# Minibinder design against a gammaproteobacterial transglycosylase SLT domain-containing protein

Target sequence: MKVSCLLFLLLFSVSSFGSDCFDKAGRDYHIDPDLLRAIAFRESSHRDTALNVKSQQEYAVGRMQIHSQNFAHLADFGITPQNLYADGCLNIYTGAYYLAIAFKRWGVNWDAVGAYNAGFKKDDKQDMKRRQYAQEVNKIYMSYKNSK

Starting binder sequence: QMSATLKQYKEFIKFILKKQNPNSEDMESLVEQLEEAFEAFINGKDDDDDDDEDIQDFLETILEAFGLNQ

Computed backbone of the complex, before any changes:
Amino acid sequence: MKVSCLLFLLLFSVSSFGSDCFDKAGRDYHIDPDLLRAIAFRESSHRDTALNVKSQQEYAVGRMQIHSQNFAHLADFGITPQNLYADGCLNIYTGAYYLAIAFKRWGVNWDAVGAYNAGFKKDDKQDMKRRQYAQEVNKIYMSYKNSK
Amino acid sequence: QMSATLKQYKEFIKFILKKQNPNSEDMESLVEQLEEAFEAFINGKDDDDDDDEDIQDFLETILEAFGLNQ
């Protein structure tokens, strides 16, 4: 009985790795983990169960709102949308992976943060979306830095 | 349009291996083998062989060898 309770508690403890996962992803990708936390707050209010559906084929999943356009690539790693929904740590790490790609492409700057949400297409509409997103994330990020 | 660097792919694969095998006694050896495979590919690559197909073929081989491919 006590052993079963310990095993059960350990399994539940694994599901609470969200804060550790921001720190781990930040270390591995050299991203400030508070920036990852700010993105997660903006994308989902830190809800692993967040699901944003725009159409049958266009939706975003989980804490970091991993978009369905990425699912074919992630399937090459054995990652399914169900995994991204059920595993908050995987979702966070996957978001960091895509933010790291954005930083590699456009440099470590707020335009690249905007690209996390609105992509890299260069036109006025996407420029506006990237700037608005980056401003919202920056506000959250600065609130974290100011509270320390 | 957007692709990861070899380092970014490597870190992602290492993370997934550890998640799939959280208590594996073999994990340190698997990670070392992965690191060595990436090092060998990088050292064997030259500027004239900067082909995305070579990188994709390498990644497919790695993902299959480590049991990550769908």

Every structure here, and every gain, loss or tie in binding, is a computational estimate rather than a measurement.

## The first helix and its flanks

The first design is T5S/Q20R. Binder T5, in the opening loop, rests against target K104, while binder Q20, in helix 1, has no lasting contact with the target. Applied to the starting design, the pair is predicted to favor binding, and the result becomes the best design so far. S5 keeps the K104 contact. R20 lies against target G78 and hydrogen-bonds to the backbone of target F77 and G78. Arginine's reach and hydrogen-bond donors suit exposed backbone carbonyls, making it the likelier source of the gain, though the two changes are not separated.

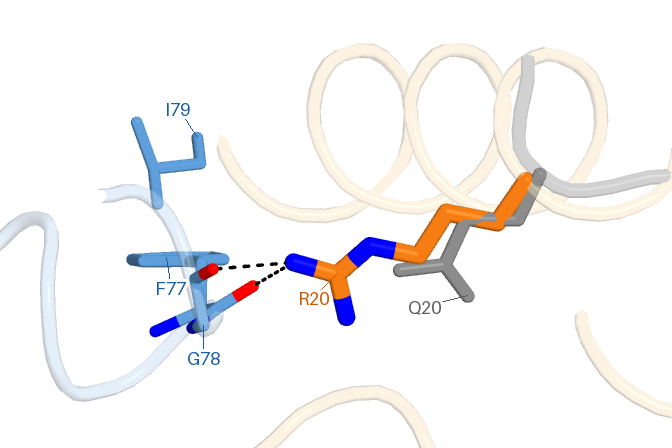
Q20R beside target F77, G78 and I79, with the old side chain in gray, the new one in orange and target residues in blue. Dashes in these pictures mark polar contacts in a single prediction; the text follows the consensus of the predictions, so the two can differ.

E11D/I16F alters two residues of helix 1. Binder E11 touches target Y29 and sits near the like charge of target D28, and binder I16 meets target F77 and I79. These changes likely make the binder much looser than the best design so far. No reliable bound arrangement emerges. The phenylalanine may be too bulky, or the aspartate may weaken the helix while keeping the unwelcome charge.

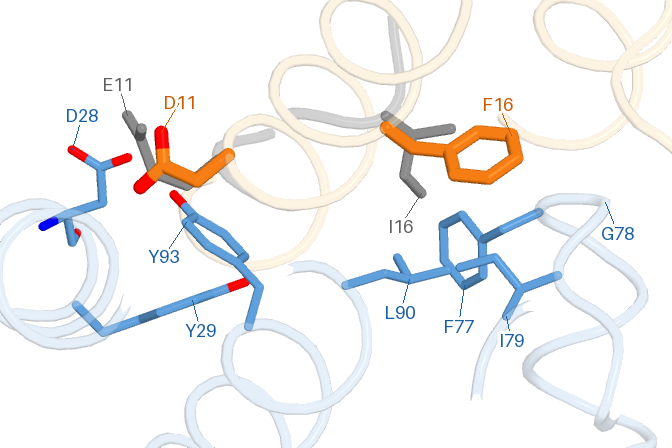
I16F and E11D, with target residues including D28, Y29, F77 and I79.

I13F enlarges a binder residue that leans on target F77. With it, predicted binding comes out weaker than for the best design so far. F13 still touches F77, so the contacts do not explain the loss, although the ring may fit less neatly than isoleucine.

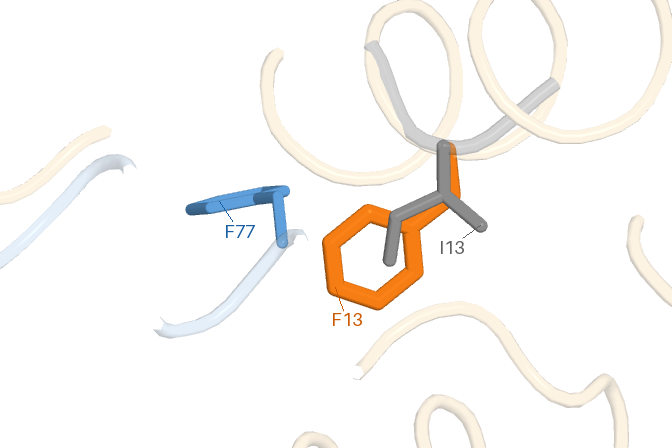
I13F next to target F77.

## The aromatic middle of helix 1

In F15Y/L63Y, binder F15 starts out against target K24, C89, L90 and Y93, and binder L63, in helix 3, against target F77. Applied to the best design so far, the pair is predicted to disfavor binding strongly. The complex cannot be modelled with confidence. A hydroxyl may be hard to accommodate at position 15, or a large ring at position 63, and either could account for the result.

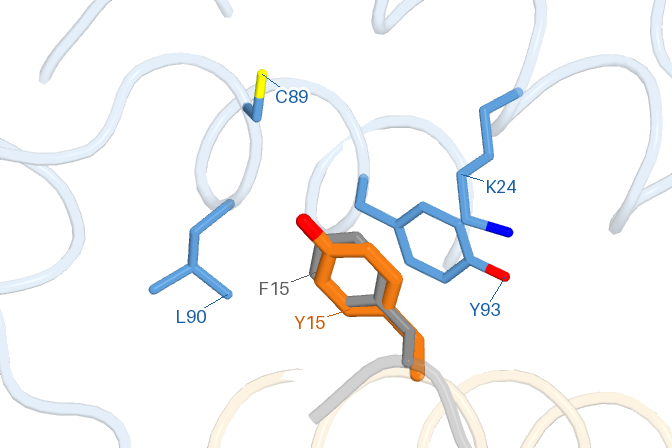
F15Y among target K24, C89, L90 and Y93.

K7E/F15L changes the same phenylalanine along with binder K7, which only grazes target H30. It likely yields a far looser binder than the best design so far. Again the binder finds no dependable placement. Leucine may cover too little of the surface beside target L90 and Y93, while glutamate adds negative charge to a stretch already close to target D28.

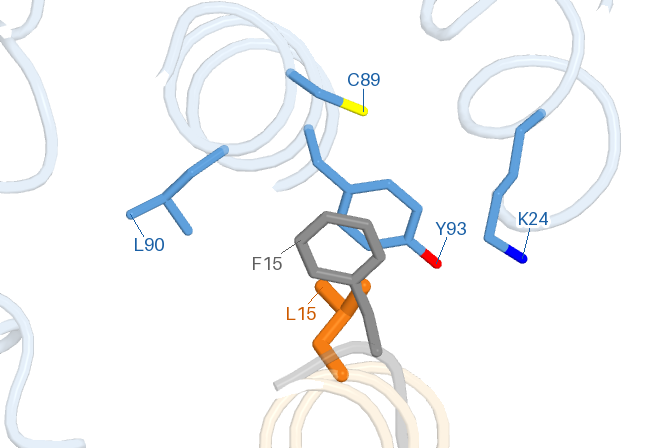
F15L laid onto the earlier design's pose, near target K24, C89, L90 and Y93.

Next is F12R/L68I. Binder F12 nestles among target L74, F77, I79, Y93, T94 and Y97, with a backbone hydrogen bond to target Y29. Binder L68, in the closing loop, brushes target F77 and G78. Computed binding comes out much weaker than for the best design so far, and the docking is uncertain. Placing a charge in such a hydrophobic pocket is the probable cause, though L68I may contribute.

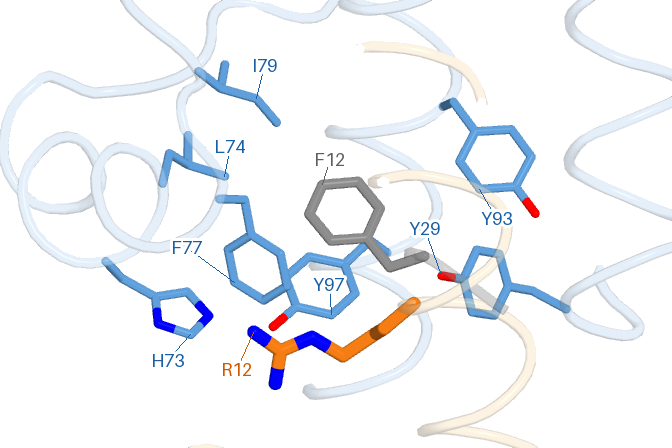
F12R laid onto the earlier design's pose, with target residues including L74, F77, I79, Y93 and Y97.

## The supporting helices and the rim

G44A/E60K changes binder residues in helices 2 and 3, neither of which regularly touches the target. The pair is predicted to favor binding and is carried forward in the best design so far. Neither new residue forms a steady target contact, so any explanation is indirect. Alanine generally stabilizes a helix better than glycine, and lysine offsets some of this acidic binder's negative charge.

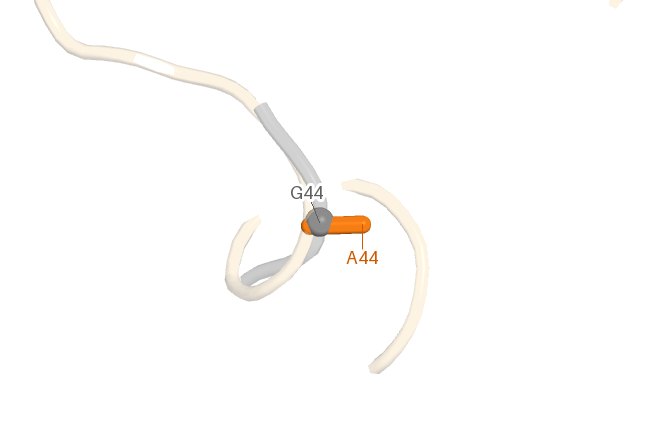
G44A, with no target residue close enough to be drawn.

F15Y/R20N returns to helix 1, where binder F15 lies against target K24, C89, L90 and Y93 and binder R20 bonds to the backbone of target F77 and G78. It likely makes the binder much looser than the best design so far. Y15 keeps K24, L90 and Y93 but loses C89, and N20 no longer holds the target at all. Asparagine is probably too short to reach that backbone, although the tyrosine may share responsibility.

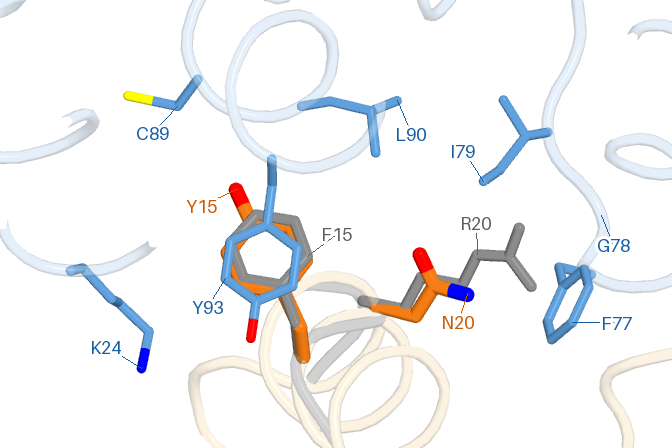
F15Y and R20N, with target residues including F77, G78, C89, L90 and Y93.

N69D adds a charge to the binder's closing loop, where N69 skims target D76, F77 and G78. Predicted binding comes out about equal to that of the best design so far, and the change is not kept. D69 makes similarly faint contact with target A75, D76 and G78, presumably too faint for the charge to matter.

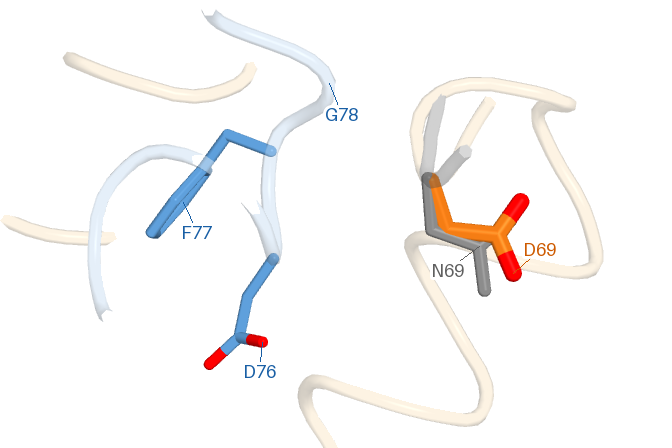
N69D near target D76, F77 and G78.

K19H replaces a binder lysine that touches target D87 and L90 and forms a salt bridge with D87. Applied to the best design so far, it is predicted to favor binding and is carried forward. H19 hydrogen-bonds to D87 and rests against both D87 and target C89. A compact ring may keep the polar link while fitting this edge better than a long, flexible chain, enough to outweigh the lost salt bridge.

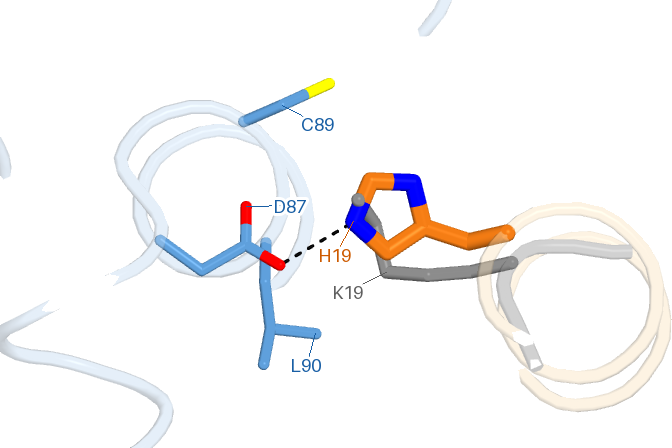
K19H beside target D87, C89 and L90.

## Around target F77 and Y29

K7R/I16L makes two conservative swaps, at binder K7, in slight contact with target H30, and binder I16, against target F77 and I79. It likely gives a looser binder than the best design so far. R7 gains a hydrogen bond to H30, and L16 keeps both partners. However, binder S3 loses its backbone hydrogen bond to target K104, binder A4 leaves target Y97, and binder Q8 trades its bond to the target A100 backbone for contact with target Y97 and I101. That rearrangement may cost more than the new bond returns.

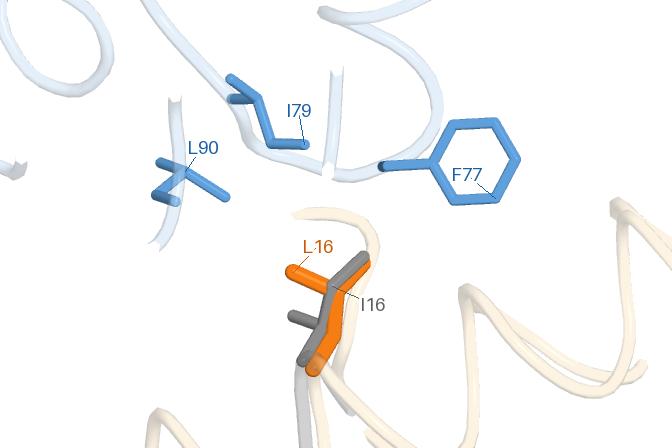
I16L near target F77, I79 and L90.

L63A trims the binder leucine that sits against target F77. Computed binding comes out weaker than for the best design so far. A63 merely brushes target D76. Binder L68 now meets F77 but loses its backbone hydrogen bond with target G78, and binder R20 no longer lies against G78. The leucine seems to help seat the binder around F77.

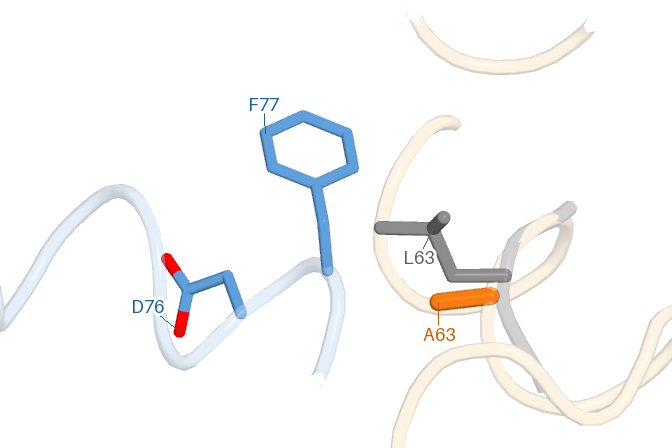
L63A beside target D76 and F77.

Q8I/N69D pairs the earlier loop change, where binder N69 skims target D76, F77 and G78, with one in helix 1. Binder Q8 touches target Y29 and A100, hydrogen-bonding through its backbone to Y29 and through its side chain to the A100 backbone. The pair is predicted to be binding-neutral against the best design so far and is not kept. I8 gives up the A100 bond but adds contact with target Y97, I101 and K104, while D69 stays peripheral. The binder's opening loop also shifts, with M2 leaving target F120. Broader hydrophobic contact may roughly repay these losses.

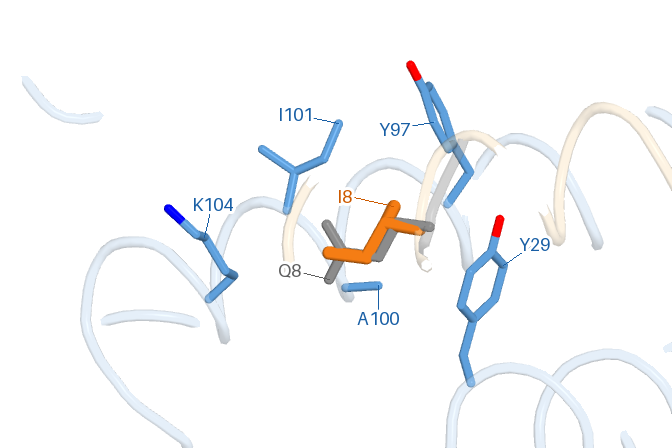
Q8I among target Y29, Y97, A100, I101 and K104.

Q8F/I13K changes binder Q8, between target Y29 and A100, and binder I13, on target F77. It likely makes the binder far looser than the best design so far. No trustworthy complex is obtained. A rigid ring may crowd position 8, or lysine may be a poor cover for F77.

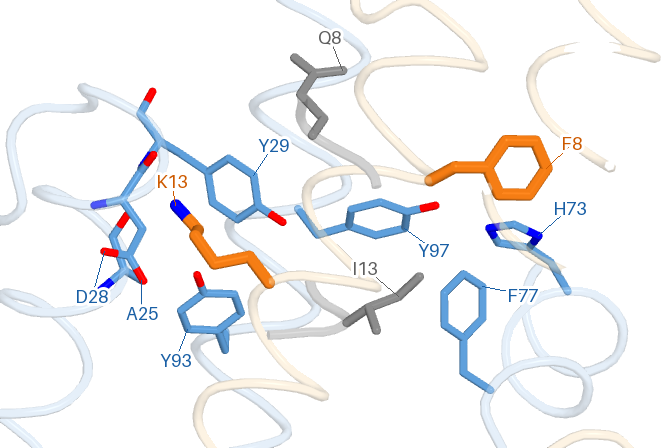
Q8F and I13K laid onto the earlier design's pose, with target residues including Y29, F77, Y93 and Y97.

Q8I/L63A again replaces the binder glutamine by target Y29 and A100, this time along with the binder leucine on target F77. Predicted binding comes out about equal to that of the best design so far, which stays in place. I8 again reaches target Y97, I101 and K104. Here A63 does touch F77, as does binder L59, and binder K60 meets target D76. Since L63A alone is predicted to weaken binding, Q8I appears to compensate, perhaps by letting helix 3 settle closer.

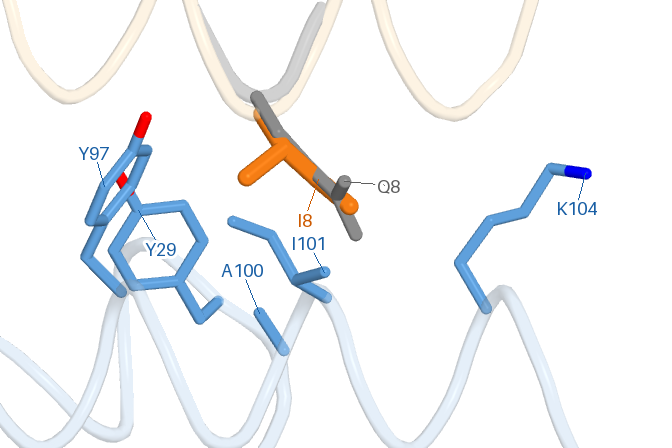
Q8I with target Y29, Y97, A100, I101 and K104.

## The hydrophobic patches and the periphery

F15I/N69V changes binder F15, against target K24, C89, L90 and Y93, and binder N69, lightly touching target D76, F77 and G78. Applied to the best design so far, it is predicted to disfavor binding strongly, and the binder's placement is unresolved. Position 69 tolerates aspartate, so suspicion falls mainly on losing the flat ring at position 15, though valine is not tested alone.

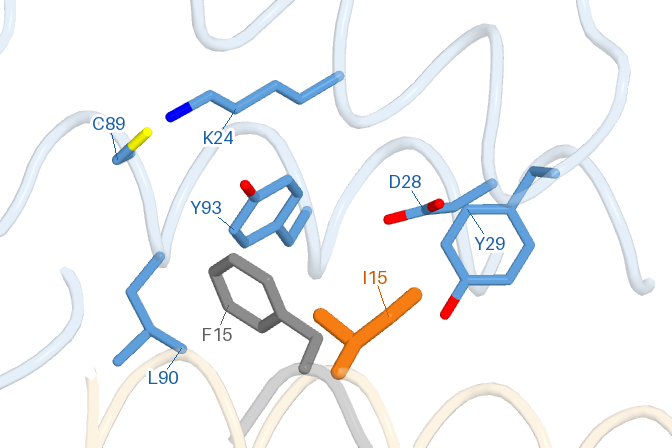
F15I, with target residues including K24, C89, L90 and Y93.

L63Q puts a polar side chain in place of the binder leucine on target F77. It likely makes the binder much looser than the best design so far. Q63 lies against target D76 instead, while binder L68 takes up contact with F77. An amide probably suits this aromatic surface poorly, and unlike alanine it also needs room and hydrogen-bond partners.

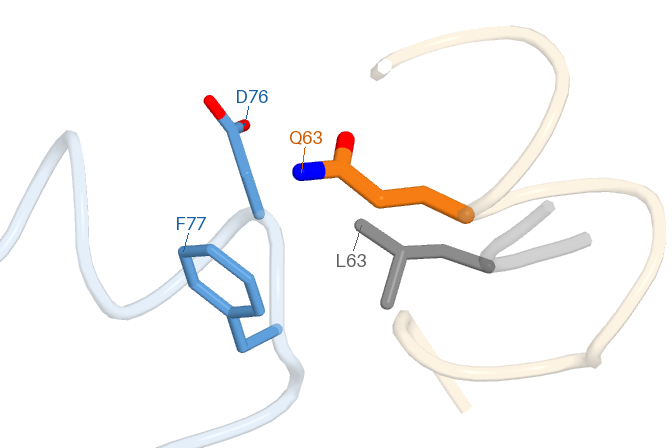
L63Q next to target D76 and F77.

N43D changes a binder residue in helix 2 with no persistent target contact. Computed binding comes out about equal to that of the best design so far, and the change is not kept. D43 also stays clear of the target, which probably explains the tie.

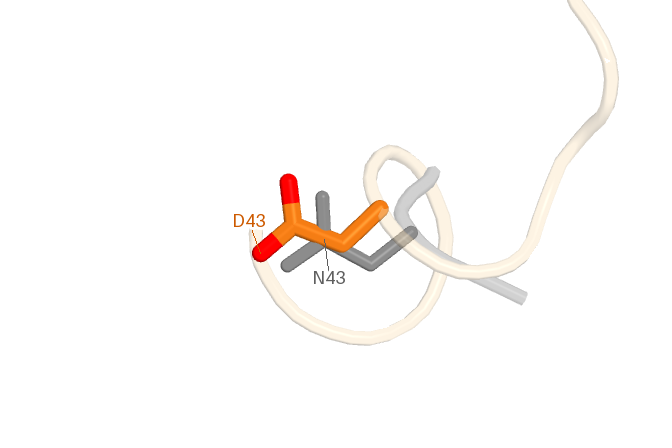
N43D, with no target residue near enough to be drawn.

## What the target wants from a binder

The overall best design carries T5S/K19H/Q20R/G44A/E60K. It is predicted to bind far better than the starting design, with a confidently modelled interface.

Final binder sequence: QMSASLKQYKEFIKFILKHRNPNSEDMESLVEQLEEAFEAFINAKDDDDDDDEDIQDFLKTILEAFGLNQ

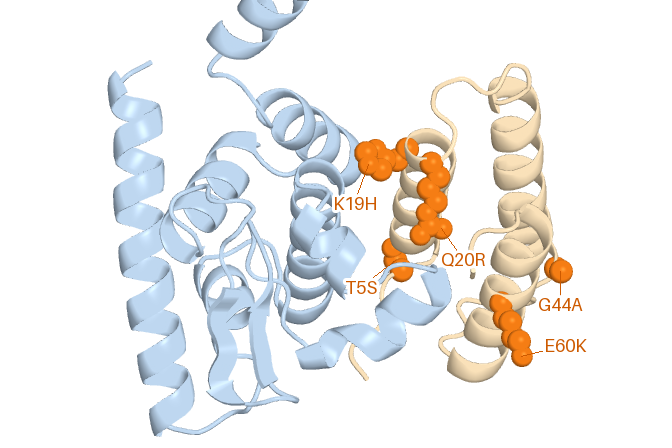
The whole final complex, with the target in pale blue, the binder in pale orange and side chains that differ from the start as orange spheres.

The predictions favor a hydrophobic face on binder helix 1, with F12 in the pocket formed by target L74, F77, I79, Y93, T94 and Y97, and F15 against target K24, C89, L90 and Y93. Every design replacing either ring is predicted to bind far worse, though each also carries a second change. Around target F77, the favored side chains are medium-sized and aliphatic: binder I13, I16 and L63.

At the rim, the predictions favor polar residues with the right reach, namely binder H19 for target D87 and binder R20 for the backbone of target F77 and G78. Binder position 8 accepts glutamine or isoleucine, and positions 43 and 69 tolerate aspartate. Binder A44 and K60 are favored as a pair despite lacking steady target contact.

The predictions argue against charge in the central pocket, larger rings around target F77, and glutamine or an uncompensated alanine at binder position 63.